Researcher: The surface this antibody Fv covers is a patch of strands and loops on the biotin carboxyl carrier protein subunit of acetyl-CoA carboxylase from Bacillales.

The target is: MENLTAMMAGSVWKCLVSVGDEISSDQDYVILESMKMEIPHTAPYKCKVVNVFVNEGDFVNEGDSLIQVEKLG

The starting Fv is: VH: QVQLVQSGAEVKKPGASVKVSCKASGYTFTDYGIHWVRQAPGQGLEWMGRIDPLNGIAKYAPRLQDRVTMTRDTSTSTVYMELSSLRSEDTAVYYCARKSPDDETSLSGMAYWGQGTTVTVSS VL: DVVMTQSPLSLPVTLGQPASISCKSSQSLLYSLGGNALNWFQQRPGQSPRRLIYKASNLDSGVPDRFSGSGSGTDFTLKISRVEAEDVGVYYCMQSLFGPPTFGQGTRLEIK

The predicted pose of the binder on its target:
Amino acid sequence: MENLTAMMAGSVWKCLVSVGDEISSDQDYVILESMKMEIPHTAPYKCKVVNVFVNEGDFVNEGDSLIQVEKLG
Amino acid sequence: QVQLVQSGAEVKKPGASVKVSCKASGYTFTDYGIHWVRQAPGQGLEWMGRIDPLNGIAKYAPRLQDRVTMTRDTSTSTVYMELSSLRSEDTAVYYCARKSPDDETSLSGMAYWGQGTTVTVSS
Amino acid sequence: DVVMTQSPLSLPVTLGQPASISCKSSQSLLYSLGGNALNWFQQRPGQSPRRLIYKASNLDSGVPDRFSGSGSGTDFTLKISRVEAEDVGVYYCMQSLFGPPTFGQGTRLEIK
């Protein structure tokens, strides 16, 4: 299991996944907003979402955990 | 071998729609997102959007989101890109693309490319 | 959208000589742990694009080691240490940090 983390500080503009979801590689799971630009966070591999640590509107710092995943395959 | 094989060339009139297919083989179809990129004659590359074949959810470039739809058929391992209300400036080669499996640290992957589909829009 | 600006747009090179292509981003592409979300593509005449480099400096599988990438933040460079005939084509940079992904306008490399 692995925690996927924020690439930079920002507000959670969208959270696109829920616990139990399976997503392919390159699927957006969270989109942060910083300085009015979208910073999509994409799954690095096919995985199952085990935990979601954020809600839309939350502020996060670089390196904060966003979701926890289990690699599939 | 990973292959992305696209449908053949199309000639359309302004106002029509075009649907381009991209058939994937050589890997588990639902493991990777598929991007669409187009290139007008003598011009650069424009990202159009991406679809997750596992759940069918797509993200579109804002400039095109009113006219583009991406779908997939998991039973045939095929994604589709449909562009409506065609204009002459939509004349381009349309490519599908997928990331490499070794790109675990890549933020956006377009390592494997289809052969391209020429769409010509003329009156 | 993030604007990617390449220079030069046309690059005539003598076989065996080095080539260098610049790419500048309107926003920093640096993210956590020193990563840069900058990719380089090659498009040979009549062919589909081929990715050469991801994360600014990582060579894609099967790409000859005469290609290299460097840079950070807003300024990036693709280098070819010794140009070969097969390197003729158009080279594009692409940023992949901000949505939507955006490409530079391309650099046409030709043998003179």

Modeller: Structures and outcomes here all come from prediction, with nothing measured in a lab. Binder residues carry H: or L:, target residues have no prefix, and numbering runs sequentially along each chain. Each variant is compared with the parent, the best design so far.

Researcher: What do H:K99S and H:E104V do?

Modeller: In CDR-H3, H:Lys99 lies against Asp26 and hydrogen-bonds to Ser25 and the Pro44 backbone, while H:Glu104 pairs with Lys71. Predicted affinity is lower. Serine bonds only to Asp26, and valine grazes Glu2 and Pro44. Losing lysine's reach may matter, though neither mutation is isolated.

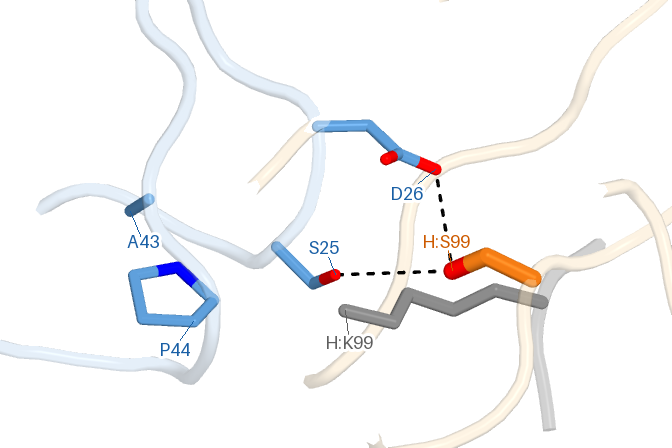
H:K99S, with the old side chain gray, the new one orange, and target residues including Ser25, Asp26 and Pro44 blue. Here and below, any dashes link polar atoms that lie close in one sampled model; some don't hold up in repeat predictions, and the text doesn't count them.

Researcher: And H:E104Y with L:G99M?

Modeller: The glutamate has its Lys71 salt bridge, and L:Gly99 in CDR-L3 bonds backbone to backbone with Glu38. This variant scores below the parent. Tyrosine rests on Pro44, while methionine keeps the bond and reaches Pro40. Packing shifts elsewhere, perhaps at a cost: H:Leu107 leaves Met7 and H:Leu54 leaves Glu22.

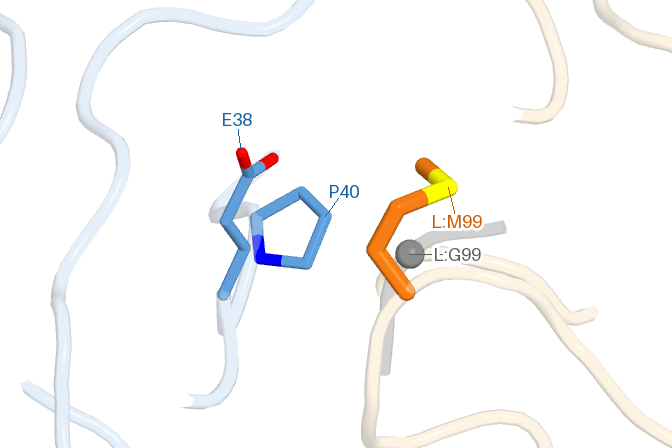
L:G99M beside Glu38 and Pro40.

Researcher: What about H:D52M and H:N55F in CDR-H2?

Modeller: H:Asp52 bonds to the side chain and backbone of Ser24 and touches Gln27; H:Asn55 skims Glu22, Ile23 and Gln27. The pair is predicted to be strongly deleterious. No reliable placement emerges, possibly because two bulky hydrophobic groups suit this polar spot poorly.

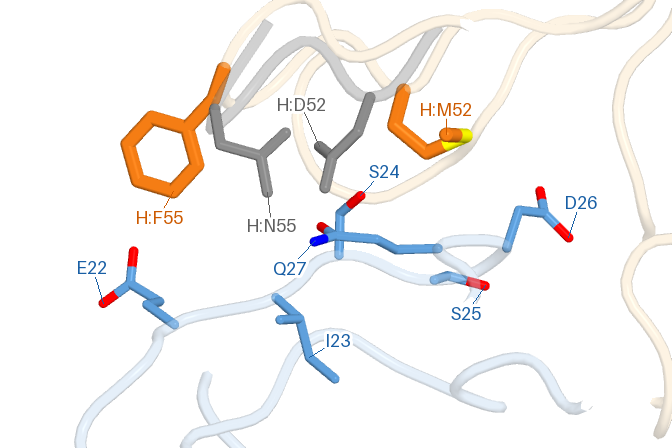
H:D52M and H:N55F near Glu22, Ser24 and Gln27.

Researcher: How do H:E104Q and H:T105S fare?

Modeller: H:Glu104 pairs with Lys71, and H:Thr105 has no lasting contact. Predicted affinity is higher, so this becomes the parent. Glutamine only brushes Pro44, serine finds no steady partner, and L:Phe98 gains Met35. The salt bridge appears dispensable, but the local contacts don't explain the gain.

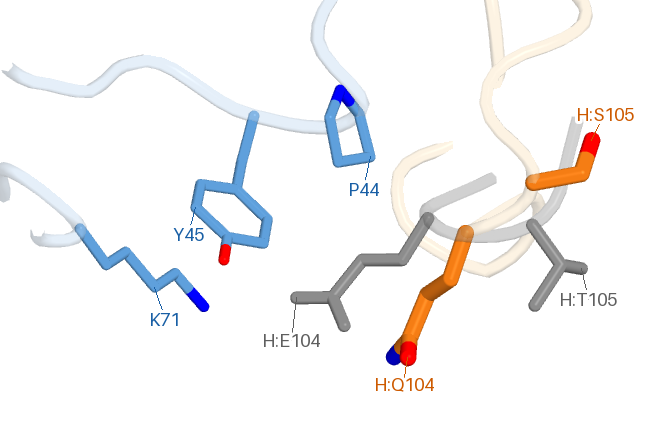
H:E104Q and H:T105S near Pro44, Tyr45 and Lys71.

Researcher: What happens with H:S106P?

Modeller: H:Ser106 in CDR-H3 bonds to Thr42 through its backbone. The mutation is predicted to be neutral and is not kept. Proline retains a backbone bond and meets Met7, while L:Phe98 loses Met35, so the changes may cancel.

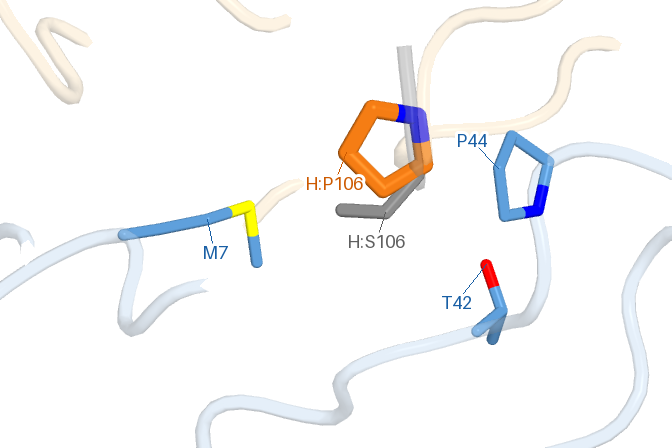
H:S106P among Met7, Thr42 and Pro44.

Researcher: And H:Q104D with L:Y31D?

Modeller: H:Gln104 brushes Pro44, and L:Tyr31 in CDR-L1 lies against Met7. The variant scores below the parent. Both aspartates keep those partners, but a carboxylate is probably a poorer neighbour for methionine than an aromatic ring. Restoring a negative charge at H:104 could also contribute.

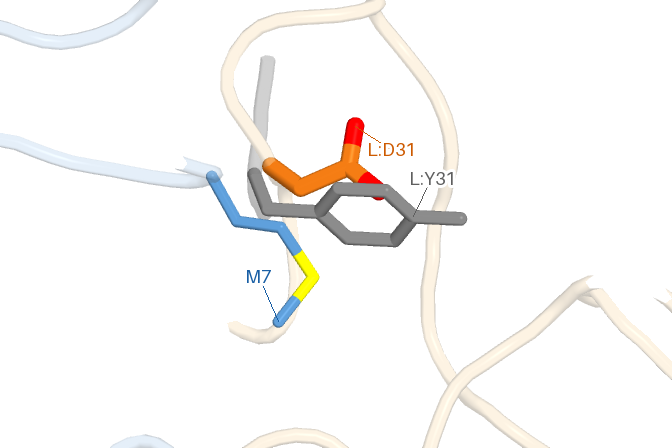
L:Y31D next to Met7.

Researcher: What comes of H:P53A and H:S106R?

Modeller: H:Pro53 in CDR-H2 lightly touches Ser24, and H:Ser106 has its Thr42 bond. Predicted affinity is much lower. Both contacts survive, and arginine even adds a Glu2 salt bridge and packing against Leu4 and Pro44. The contacts don't explain the drop; lost proline rigidity or arginine's bulk might.

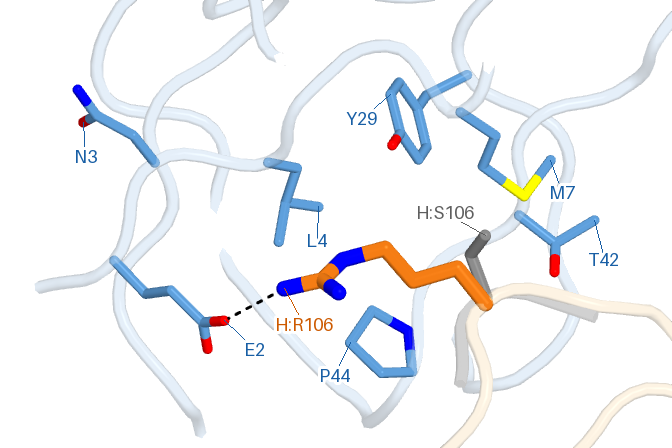
H:S106R with Glu2, Leu4, Thr42 and Pro44.

Researcher: What about H:K99H alone?

Modeller: The lysine spans Ser25, Asp26 and Pro44. Its replacement is predicted to be strongly deleterious, and the complex cannot be modelled with confidence. Histidine is shorter, stiffer and mostly uncharged, which suggests that a flexible cation fits better beside Asp26.

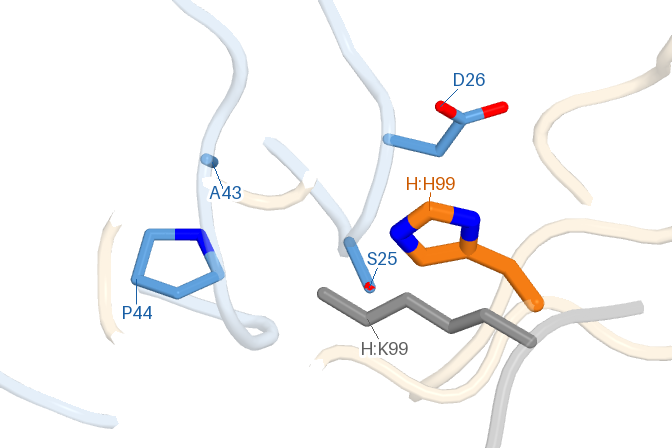
H:K99H near Ser25, Asp26 and Pro44.

Researcher: And H:D31N with L:G99D?

Modeller: H:Asp31 in CDR-H1 makes a salt bridge with Lys46 and a backbone bond with Ser25; L:Gly99 bonds to the Glu38 backbone. This scores far below the parent, with no dependable binding geometry. Removing a charge pair and placing an acid beside Glu38 are both plausible causes.

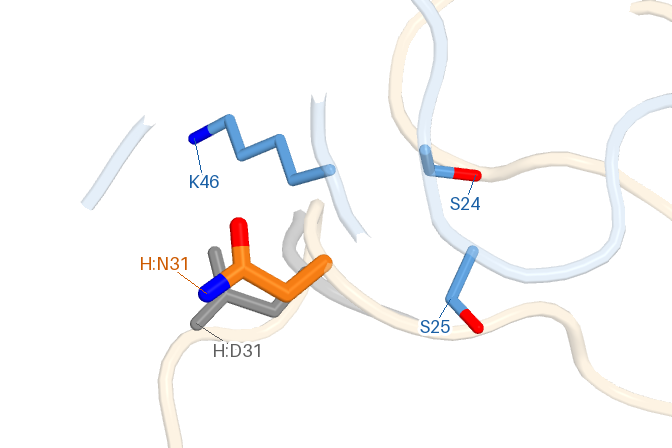
H:D31N laid onto the parent's pose, with Ser24, Ser25 and Lys46.

Researcher: How does H:G33S do?

Modeller: H:Gly33 in CDR-H1 shares a backbone bond with Ser25. Predicted affinity is lower. Serine adds bonds to Ser24 and Ser25 and touches Asp26, while L:Ser32 loses its bond to Glu62. A side chain here may shift how this parent sits, though that is uncertain.

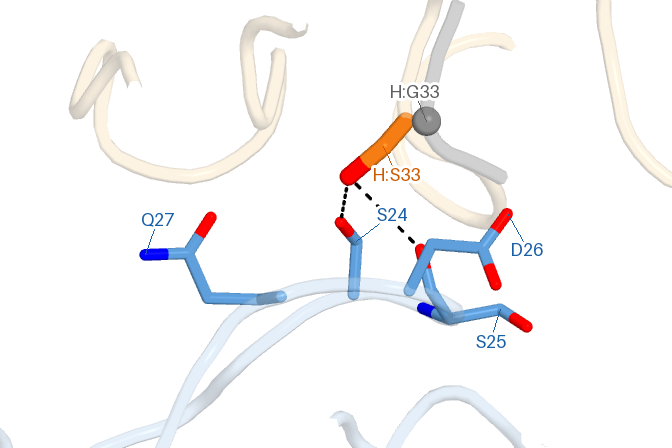
H:G33S against Ser24, Ser25 and Asp26.

Researcher: What of H:S105T with L:F98I?

Modeller: H:Ser105 has no stable partner, whereas L:Phe98 in CDR-L3 covers Met35, Met37 and Ile39. Together the mutations are predicted to be highly deleterious. Threonine also lacks a partner, and isoleucine keeps only Met37. Losing the broad ring over this hydrophobic patch is the likelier cause.

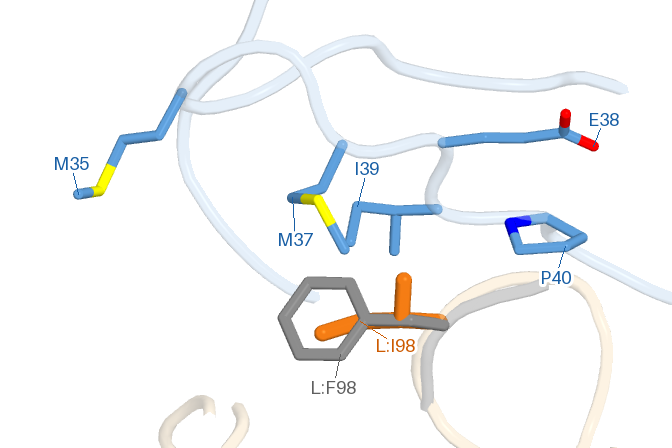
L:F98I beside Met35, Met37 and Ile39.

Researcher: What about H:S106Q?

Modeller: The serine offers just its backbone bond to Thr42. This variant scores above the parent and replaces it. Glutamine holds Thr42, bonds to Tyr29 and the Thr5 backbone, and lies against Met7 and Tyr29. Its length and neutral amide seem to suit this partly polar site. H:His35 and H:Ser108 also gain bonds to Asp26, while H:Lys99 loses its hydrogen bonds and L:Phe98 leaves Met35.

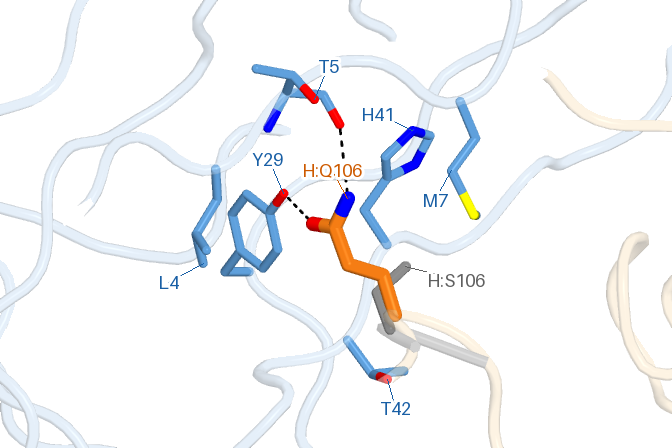
H:S106Q among Thr5, Met7, Tyr29 and Thr42.

Researcher: And H:K99R with H:Q106T?

Modeller: H:Lys99 now simply rests on Asp26, and H:Gln106 links Thr5, Met7, Tyr29 and Thr42. Predicted affinity is far lower. Arginine bonds to Ser25 and pairs with Asp26, but H:His35 and H:Ser108 lose that aspartate. Threonine reaches only Thr42 and Pro44. Disrupting either network could be responsible.

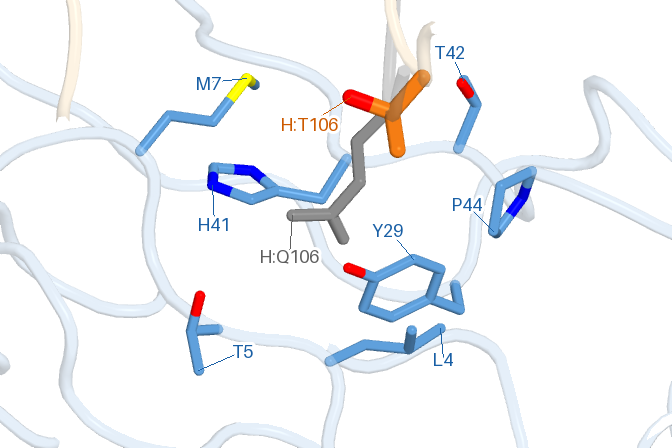
H:Q106T with Thr5, Tyr29, Thr42 and Pro44.

Researcher: How do H:D52N and L:G99S compare?

Modeller: H:Asp52 engages Ser24 and Gln27, and L:Gly99 the Glu38 backbone. The pair is predicted to be neutral, so the parent stays. Asparagine bonds to Ser24 and Gln27; serine keeps the Glu38 bond and touches Pro40. Size and hydrogen bonding may matter more than charge at H:52.

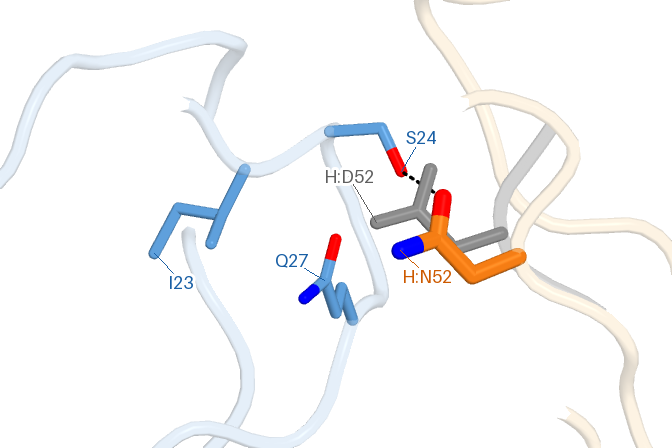
H:D52N near Ile23, Ser24 and Gln27.

Researcher: What does H:G33S do in this parent?

Modeller: The glycine backbone now bonds to both Ser24 and Ser25. The variant scores about level with the parent and is not adopted. Serine again adds contacts with Ser24 and Asp26, this time with none lost elsewhere, so its cost seems to depend on the surrounding interface.

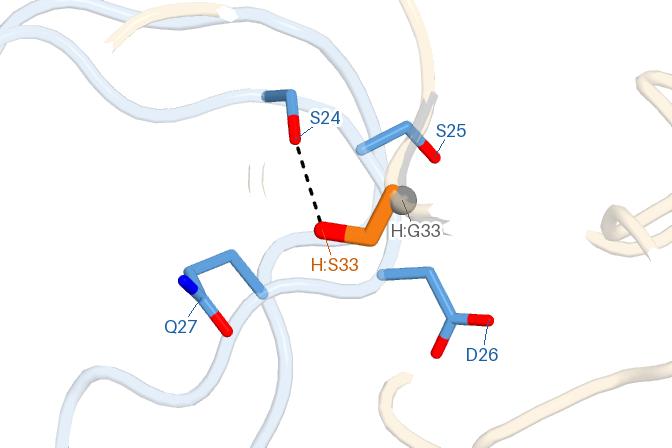
H:G33S with Ser24, Ser25, Asp26 and Gln27.

Researcher: Which design is best overall?

Modeller: The one carrying H:E104Q, H:T105S and H:S106Q, which scores far above the start and has a confidently predicted interface.

Its sequence is: VH: QVQLVQSGAEVKKPGASVKVSCKASGYTFTDYGIHWVRQAPGQGLEWMGRIDPLNGIAKYAPRLQDRVTMTRDTSTSTVYMELSSLRSEDTAVYYCARKSPDDQSQLSGMAYWGQGTTVTVSS VL: DVVMTQSPLSLPVTLGQPASISCKSSQSLLYSLGGNALNWFQQRPGQSPRRLIYKASNLDSGVPDRFSGSGSGTDFTLKISRVEAEDVGVYYCMQSLFGPPTFGQGTRLEIK

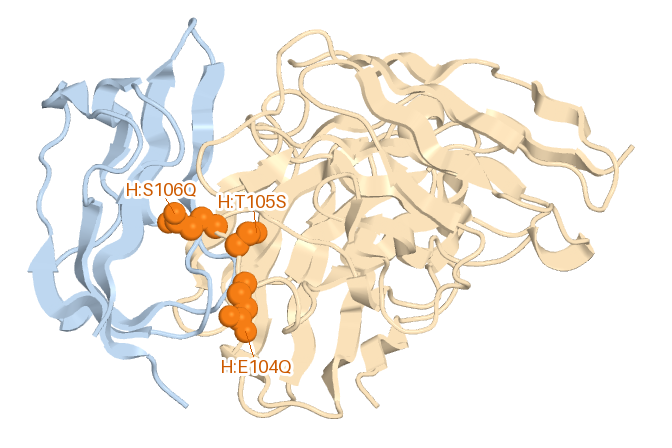
The whole final complex, with the target pale blue, the binder pale orange, and side chains that differ from the start as orange spheres.

Researcher: So what does this target want from a binder?

Modeller: Around the Ser24 to Asp28 loop, the predictions favor compact or polar partners: glycine at H:33, aspartate or asparagine at H:52, and lysine at H:99, with H:His35 and H:Ser108 bonding to Asp26. Complementary charges flank them, H:Asp31 facing Lys46, and H:Arg50 and H:Lys59 facing Asp28.

They also favor hydrophobic cover, with L:Tyr31 and H:Leu107 on Met7 and L:Phe98 on Met37 and Ile39. In CDR-H3, the preference is for glutamine at H:106 to reach Thr5 and Tyr29, alongside the pair H:Gln104 and H:Ser105. A small, uncharged residue suits L:99, whose backbone meets Glu38.

The predictions argue against histidine at H:99 and, less certainly because those mutations come in pairs, against other replacements there, bulky hydrophobic groups at H:52 and H:55, acids at L:31 or L:99, and losing the ring at L:98. Extra contacts alone do not ensure higher predicted affinity.